# Mutations in a nanobody directed at the heme-degrading monooxygenase HmoA

Target, HmoA from Actinomycetes: MGGSGKARVVFLIRIPRERTDEFLRAYDRIRYQVAEGVPGHLVDQVCRSATDPEQWLITSEWSSLAHFEAWERSSDHRELVKPMRECMTEARSLRFAVHEQTSARDRTPARAGAAERSDE

Starting nanobody (both chains numbered sequentially): QVQLVESGGGSVQAGGSLRLSCAASGSIKILEVLGWFRQAPGKEREGVAALSIYDGTTYYADSVKGRFTVSLDNAKNTVYLQMNSLKPEDTALYYCAAAWTDGGDQLDPKNYDYWGQGTQVTVSA

Backbone model:
Amino acid sequence: MGGSGKARVVFLIRIPRERTDEFLRAYDRIRYQVAEGVPGHLVDQVCRSATDPEQWLITSEWSSLAHFEAWERSSDHRELVKPMRECMTEARSLRFAVHEQTSARDRTPARAGAAERSDE
Amino acid sequence: QVQLVESGGGSVQAGGSLRLSCAASGSIKILEVLGWFRQAPGKEREGVAALSIYDGTTYYADSVKGRFTVSLDNAKNTVYLQMNSLKPEDTALYYCAAAWTDGGDQLDPKNYDYWGQGTQVTVSA
């Protein structure tokens, strides 16, 4: 893995309006188990489209792609996510290696950050 | 919310051919993998063939390589298993299966979320 070694996983999903509350309750029941108990899990975001109320995005960040793949293969994963999955009518999983990352609040490593640190 | 219905099973003499079909319906756009499994009496269910929907990659058990071919007709939402050069050892109840995620071993039944009812294949010597 290049860059940070981290992985980004994206689920593009569709959820009928009438199943939205069911989906969000299912996510709420497991979100902290996953965030705190699954090795390598760093962050989850559940996002709703600004223009299509049935289109959602679940994105997660992992210490490595291997960590995500181990979770995906586990029997715990299948059982824990089944209630969320049953609310979906479409789903597409995309997996990425994080190649570069920039954050407005991130402290730049010493050499590059020091050189870039002039106020205007 | 995904339904799988197999057909095409039957009885055949060794050396013959059969084509199994599996029609998928419901929320099928959540699926990433389609597979074929079989179970003979008194044995555990075992993977036969699988197909990754996004890139078309196929997987086969060593015992069927070169004899069986898995394929997908996206227009009909139907996965097929072409079985040639059939042997008595291929006699089993054949199941179509589908998975939400393409993680893990595609021939491991524990990695599949939806299952059909099965269709019997009997190969006589």

All structures and binding effects described here are computational predictions, with no experimental measurement behind them.

## Histidine in place of Ser27

Histidine in place of Ser27, in the nanobody's CDR1, is predicted to improve binding. Serine makes no lasting contact, whereas histidine rests against Thr89 on a target strand, probably because its ring reaches farther. This mutant becomes the working design.

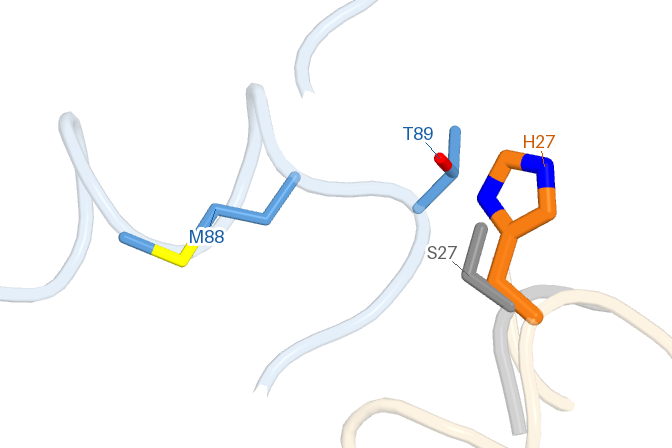
Histidine in place of Ser27, with the old side chain gray, the new one orange and target Met88 and Thr89 blue. Dashes in these pictures mark polar contacts in a single prediction; a bond that most other predictions lack is treated as absent in the text.

## Methionine in place of Ile30

With methionine in place of Ile30 in CDR1, predicted binding is much weaker. Isoleucine lies against target Met88, Thr89 and Glu90; methionine keeps only Glu90 and meets Arg85 instead. The neighboring binder residue Lys29 also loses its backbone hydrogen bond to the backbone of target Ala91. The compact, branched isoleucine may hold the loop in position, and it stays.

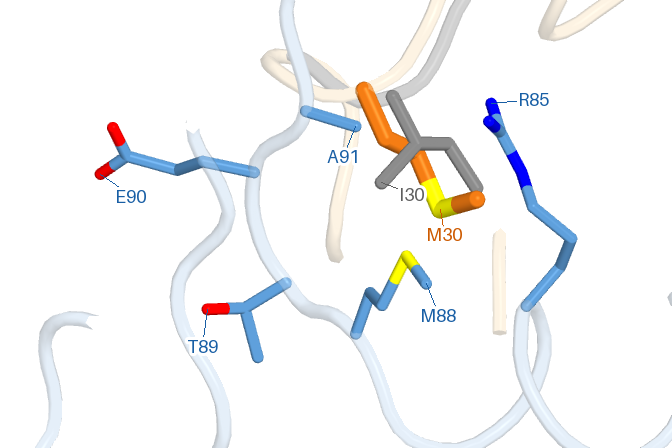
Methionine in place of Ile30, with target Arg85 and Met88 to Ala91.

## Serine, threonine and glutamate in place of His27, Ile28 and Tyr54

Serine in place of His27, threonine in place of Ile28 and glutamate in place of Tyr54 are together predicted to impair binding. Ser27 only grazes the target, and position 28 has no stable contact either way. In CDR2, tyrosine lies against target Arg92 and hydrogen-bonds to the backbone of Ala91, while glutamate does neither despite its complementary charge. Either lost ring could matter, and the mutant is set aside.

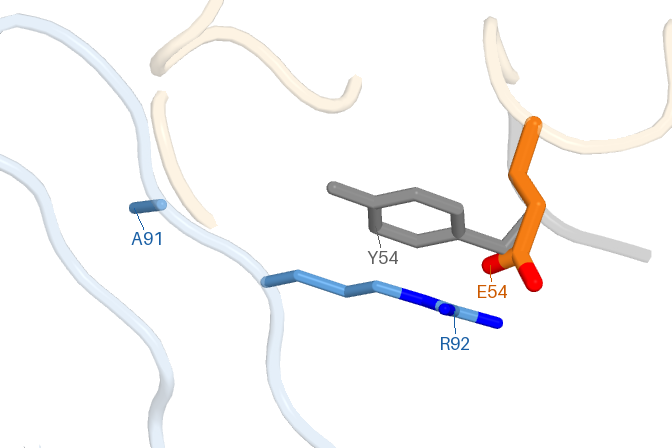
Glutamate in place of Tyr54, with target Ala91 and Arg92.

## Serine, threonine and glutamine in place of His27, Gly103 and Gly104

Predicted binding is weaker with serine in place of His27, threonine in place of Gly103 and glutamine in place of Gly104. In CDR3, Thr103 settles against the target's helical Glu72 and Arg73, which glycine only brushes, while Gln104 remains peripheral. Binder Thr101 gains a hydrogen bond to target Arg85 as Trp100 loses its backbone bond there. The new contacts evidently do not offset the costs, which may include losing histidine's contact with target Thr89. The working design is unchanged.

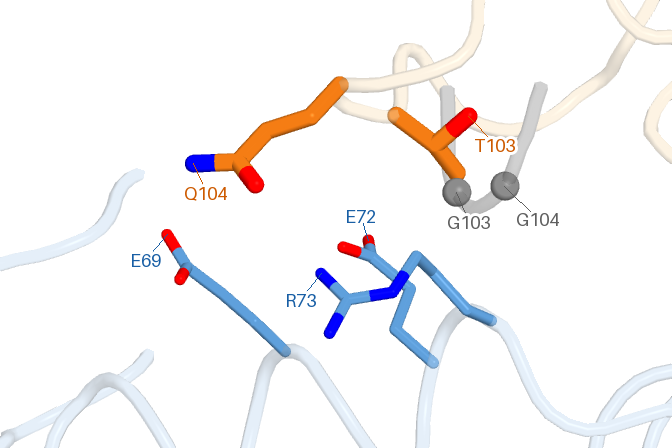
Threonine and glutamine in place of Gly103 and Gly104, with target Glu69, Glu72 and Arg73.

## Histidine in place of Ile30

Histidine in place of Ile30 is predicted to impair binding severely. The mutant cannot be placed reliably on the target, so its contacts are unknown. A flat, polar ring plausibly fits poorly where isoleucine meets target Met88 to Glu90, and isoleucine is retained.

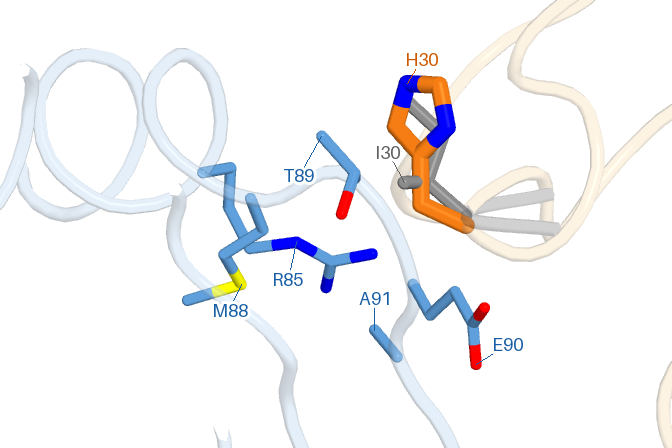
Histidine in place of Ile30, with target Arg85 and Met88 to Ala91.

## Tyrosine in place of His27

Tyrosine in place of His27 leaves predicted binding essentially unchanged. Both rings lean on target Thr89, suggesting that reach and a flat surface matter more than histidine's particular chemistry. The working design keeps histidine.

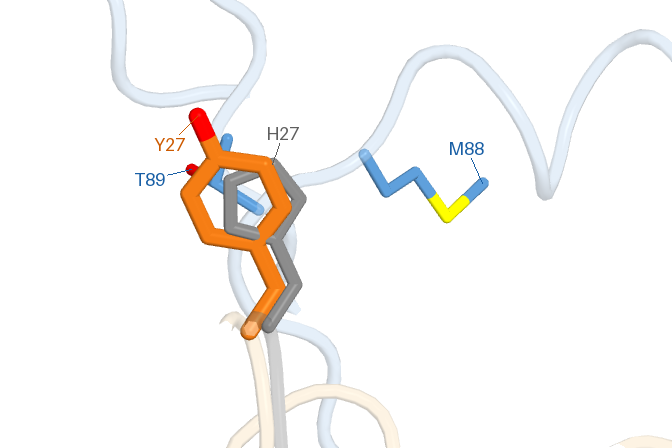
Tyrosine in place of His27, with target Met88 and Thr89.

## Aspartate in place of Thr101

Predicted binding is about the same with aspartate in place of Thr101 in CDR3. Threonine hydrogen-bonds to target Glu72. Aspartate instead forms salt bridges with Arg78 and Arg85, but brings its negative charge close to Glu72. Attraction and repulsion may roughly cancel, and the mutant is not adopted.

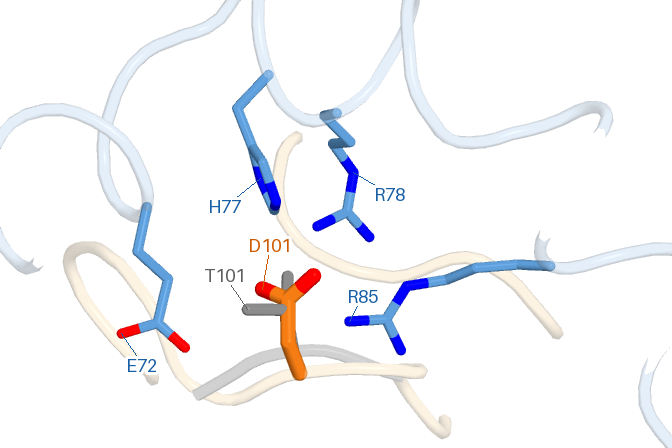
Aspartate in place of Thr101, with target Glu72, His77, Arg78 and Arg85.

## Methionine, phenylalanine and glutamate in place of Lys29, Trp100 and Gly103

Methionine in place of Lys29, phenylalanine in place of Trp100 and glutamate in place of Gly103 make predicted binding far weaker. No dependable pose emerges. In the working design, Lys29 lies along target Glu90, Trp100 covers Lys82 and Arg85, and Gly103 skirts Glu72. A lost positive charge, a smaller ring or an acid near Glu72 could each be responsible, and none is kept.

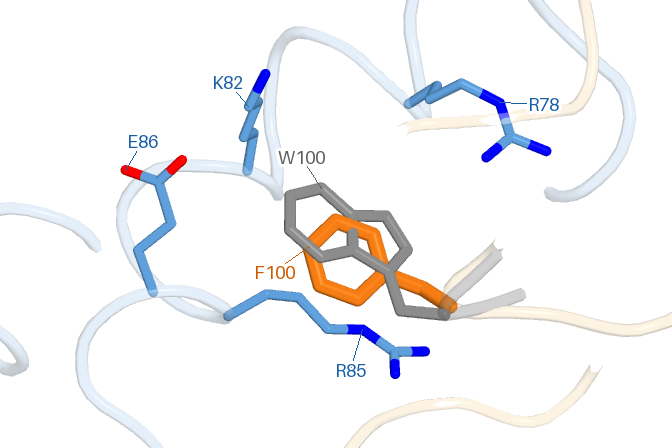
Phenylalanine in place of Trp100, with target Arg78, Lys82, Arg85 and Glu86.

## Proline in place of Glu32

Proline in place of Glu32 in CDR1 is predicted to impair binding greatly. It removes a negative charge near target Glu72 and makes no lasting contact itself, while binder Ile30, Thr101 and Lys110 gain contacts. These changes do not explain the loss. Proline may distort the loop, and it lacks the polar group through which Glu32 bonds to the target's Ser93 backbone in the starting design. Glutamate stays.

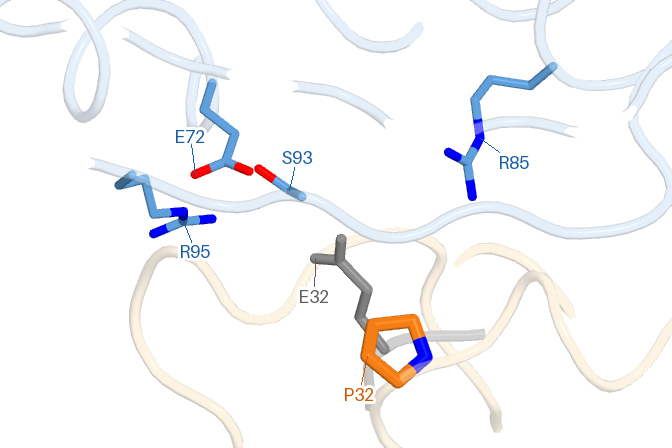
Proline in place of Glu32, with target Glu72, Arg85, Ser93 and Arg95.

## Aspartate, alanine and tyrosine in place of Thr101, Gly103 and Asn111

With aspartate in place of Thr101, alanine in place of Gly103 and tyrosine in place of Asn111, all in CDR3, predicted binding is stronger. Asp101 again bridges to target Arg78 and Arg85 while close to Glu72, and Ala103 now rests on Glu72. Tyr111 preserves asparagine's backbone hydrogen bond to target Arg78, lies against Arg73 and hydrogen-bonds to that residue's backbone. Binder Glu32 no longer sits near Glu72.

Because aspartate alone makes little difference, the gain probably requires alanine, tyrosine or both. All three mutations join His27 in the working design.

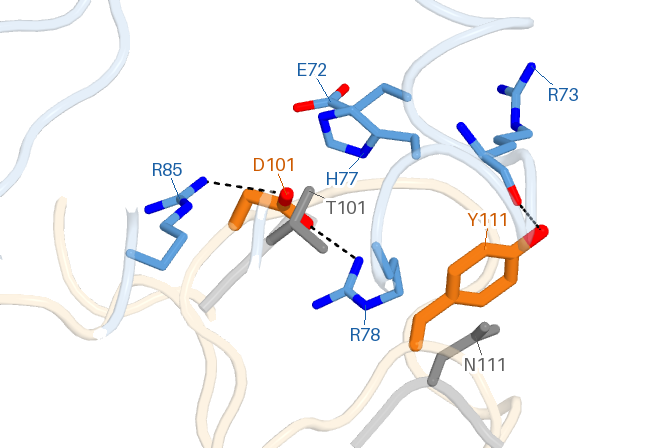
Aspartate and tyrosine in place of Thr101 and Asn111, with target Glu72, Arg73, Arg78 and Arg85.

## Isoleucine in place of Glu32

Isoleucine in place of Glu32 is predicted to impair binding. Glutamate here hydrogen-bonds to the backbone of target Ser93, whereas isoleucine merely brushes Ala91. Binder Asp102 gains a salt bridge with target Arg95 but also approaches the like-charged Glu72. Together with the proline mutant, this suggests a preference for a polar side chain, and Glu32 remains.

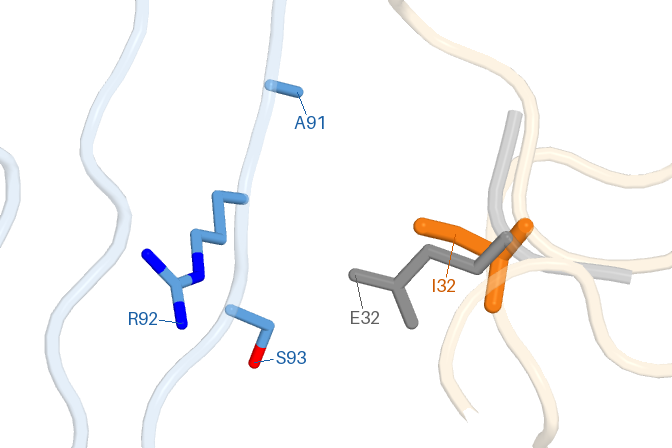
Isoleucine in place of Glu32, with target Ala91, Arg92 and Ser93.

## Tyrosine, histidine and isoleucine in place of Ile30, Gly104 and Lys110

Predicted binding is much weaker with tyrosine in place of Ile30, histidine in place of Gly104 and isoleucine in place of Lys110. The mutant's position on the target is uncertain. In the working design, Gly104 and Lys110 only skim target Arg73 and Arg78, respectively, so the closely fitted position 30 is the likeliest cause, though it is not isolated. The mutant is discarded.

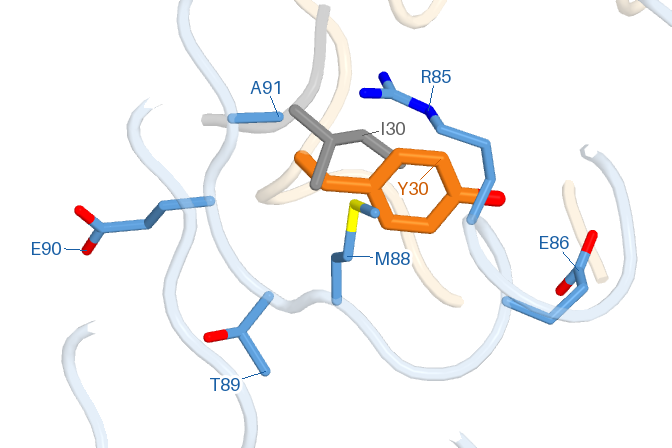
Tyrosine in place of Ile30, with target Arg85, Glu86 and Met88 to Ala91.

## Glutamine and serine in place of Asp101 and Lys110

Glutamine in place of Asp101 and serine in place of Lys110 are jointly predicted to impair binding. Neutral glutamine gives up the salt bridges to target Arg78 and Arg85, although Ser110 gains a backbone hydrogen bond to Arg78. Binder Trp100 trades target Lys82 for Val81, and Tyr111 loses its bond to the Arg73 backbone. Aspartate may help position this version of CDR3, and neither mutation is kept.

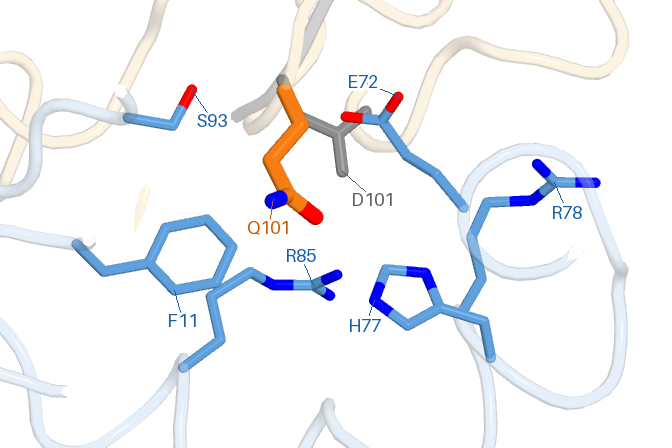
Glutamine in place of Asp101, with target Phe11, Glu72, His77, Arg78 and Arg85.

## Serine and threonine in place of His27 and Asp101

Serine in place of His27 with threonine in place of Asp101 gives weaker predicted binding. Ser27 scarcely reaches target Thr89, and Thr101 recovers its hydrogen bond to Glu72 at the expense of the salt bridges. Binder Tyr111 again loses its bond to the target's Arg73 backbone. The two reversions cannot be separated here, and the working design stands.

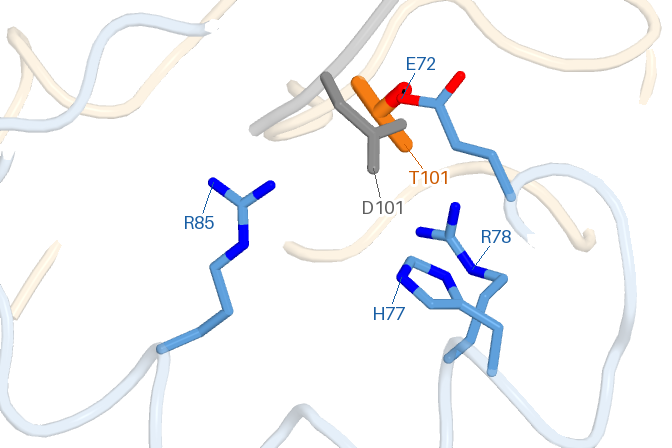
Threonine in place of Asp101, with target Glu72, His77, Arg78 and Arg85.

## Serine in place of His27

On its own, serine in place of His27 is predicted to impair binding. Firm contact with target Thr89 gives way to a glancing approach to Met88 and Thr89. Histidine is retained, and its loss may account for some or all of the decline in the combined mutants carrying Ser27.

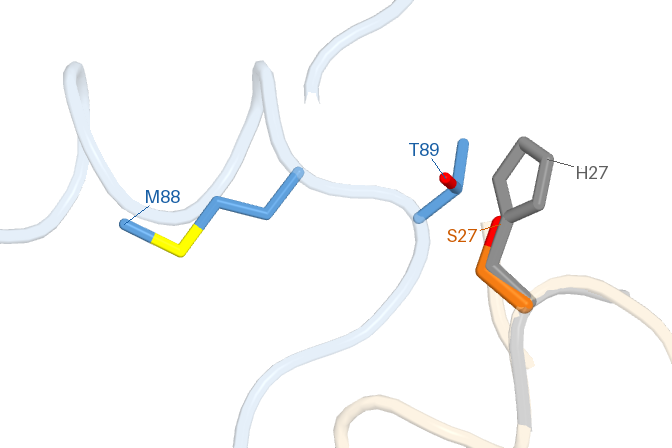
Serine in place of His27, with target Met88 and Thr89.

## Tryptophan, lysine and glutamine in place of Ile30, Ala103 and Gly104

Tryptophan in place of Ile30, lysine in place of Ala103 and glutamine in place of Gly104 are predicted to impair binding sharply. Without a reliable pose, any pairing of Lys103 with target Glu72 cannot be judged. Tryptophan may be too bulky for the site beside target Met88, in keeping with the other replacements of Ile30, but the CDR3 mutations could also contribute. None is carried forward.

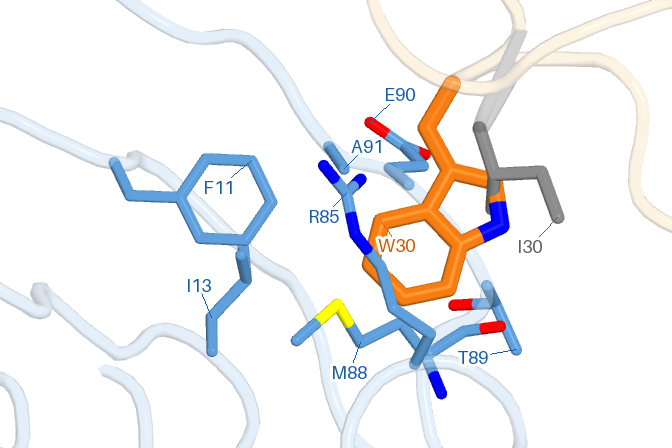
Tryptophan in place of Ile30, laid onto the earlier design's pose, with target Phe11, Ile13, Arg85 and Met88 to Ala91.

## Serine and lysine in place of Asp102 and Tyr112

With serine in place of Asp102 and lysine in place of Tyr112, both in CDR3, predicted binding is stronger. The contacts do not show why: position 102 only brushes target Arg95 before and after, and position 112 makes no lasting contact. A change in loop shape or overall charge is possible. Both mutations enter the working design.

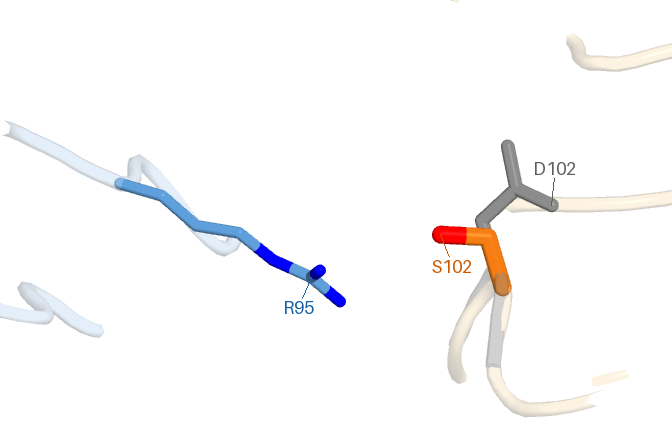
Serine in place of Asp102, with target Arg95.

## The resulting design and what the predictions favor

The best design carries His27, Asp101, Ser102, Ala103, Tyr111 and Lys112. Its interface is modelled with confidence, and its predicted binding is far stronger than that of the starting nanobody.

Final sequence: QVQLVESGGGSVQAGGSLRLSCAASGHIKILEVLGWFRQAPGKEREGVAALSIYDGTTYYADSVKGRFTVSLDNAKNTVYLQMNSLKPEDTALYYCAAAWDSAGDQLDPKYKDYWGQGTQVTVSA

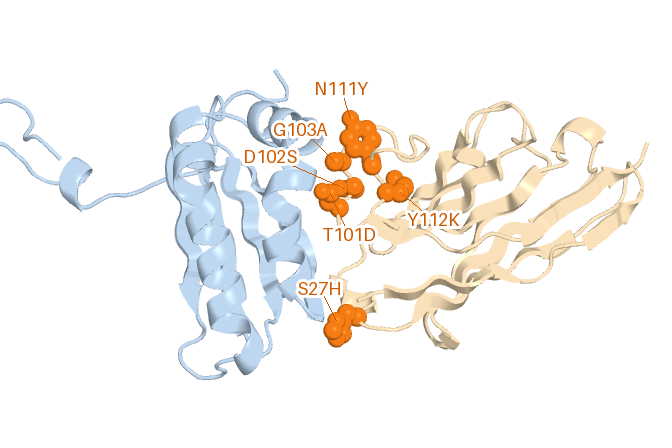
The final complex, with the target pale blue, the nanobody pale orange and side chains that differ from the start as orange spheres.

Along the target's Met88 to Ser93 segment, the predictions favor a ring at binder position 27 against Thr89, isoleucine at 30 against Met88 to Glu90, and a polar residue at 32, where glutamate bonds to the Ser93 backbone. Binder Lys29, paired with the target's Ala91 backbone, and Tyr54, against Arg92, also carry this surface, although neither is mutated alone.

On the target's helices, the favored CDR3 combines aromatic and acidic side chains. Binder Trp100 covers target Arg78, Lys82 and Arg85, Tyr111 lies against Arg73, and the small Ala103 rests on Glu72. Binder Asp101 and Asp113 both form salt bridges with target Arg78 in the final model. These residues are supported as a set, as are Ser102 and Lys112.

The predictions most strongly disfavor replacing binder Ile30, whether with methionine or a ring, and placing proline at 32. Serine at 27 and isoleucine at 32 are also best avoided, and a new salt bridge may bring no predicted gain if it puts an acid beside the target's Glu72.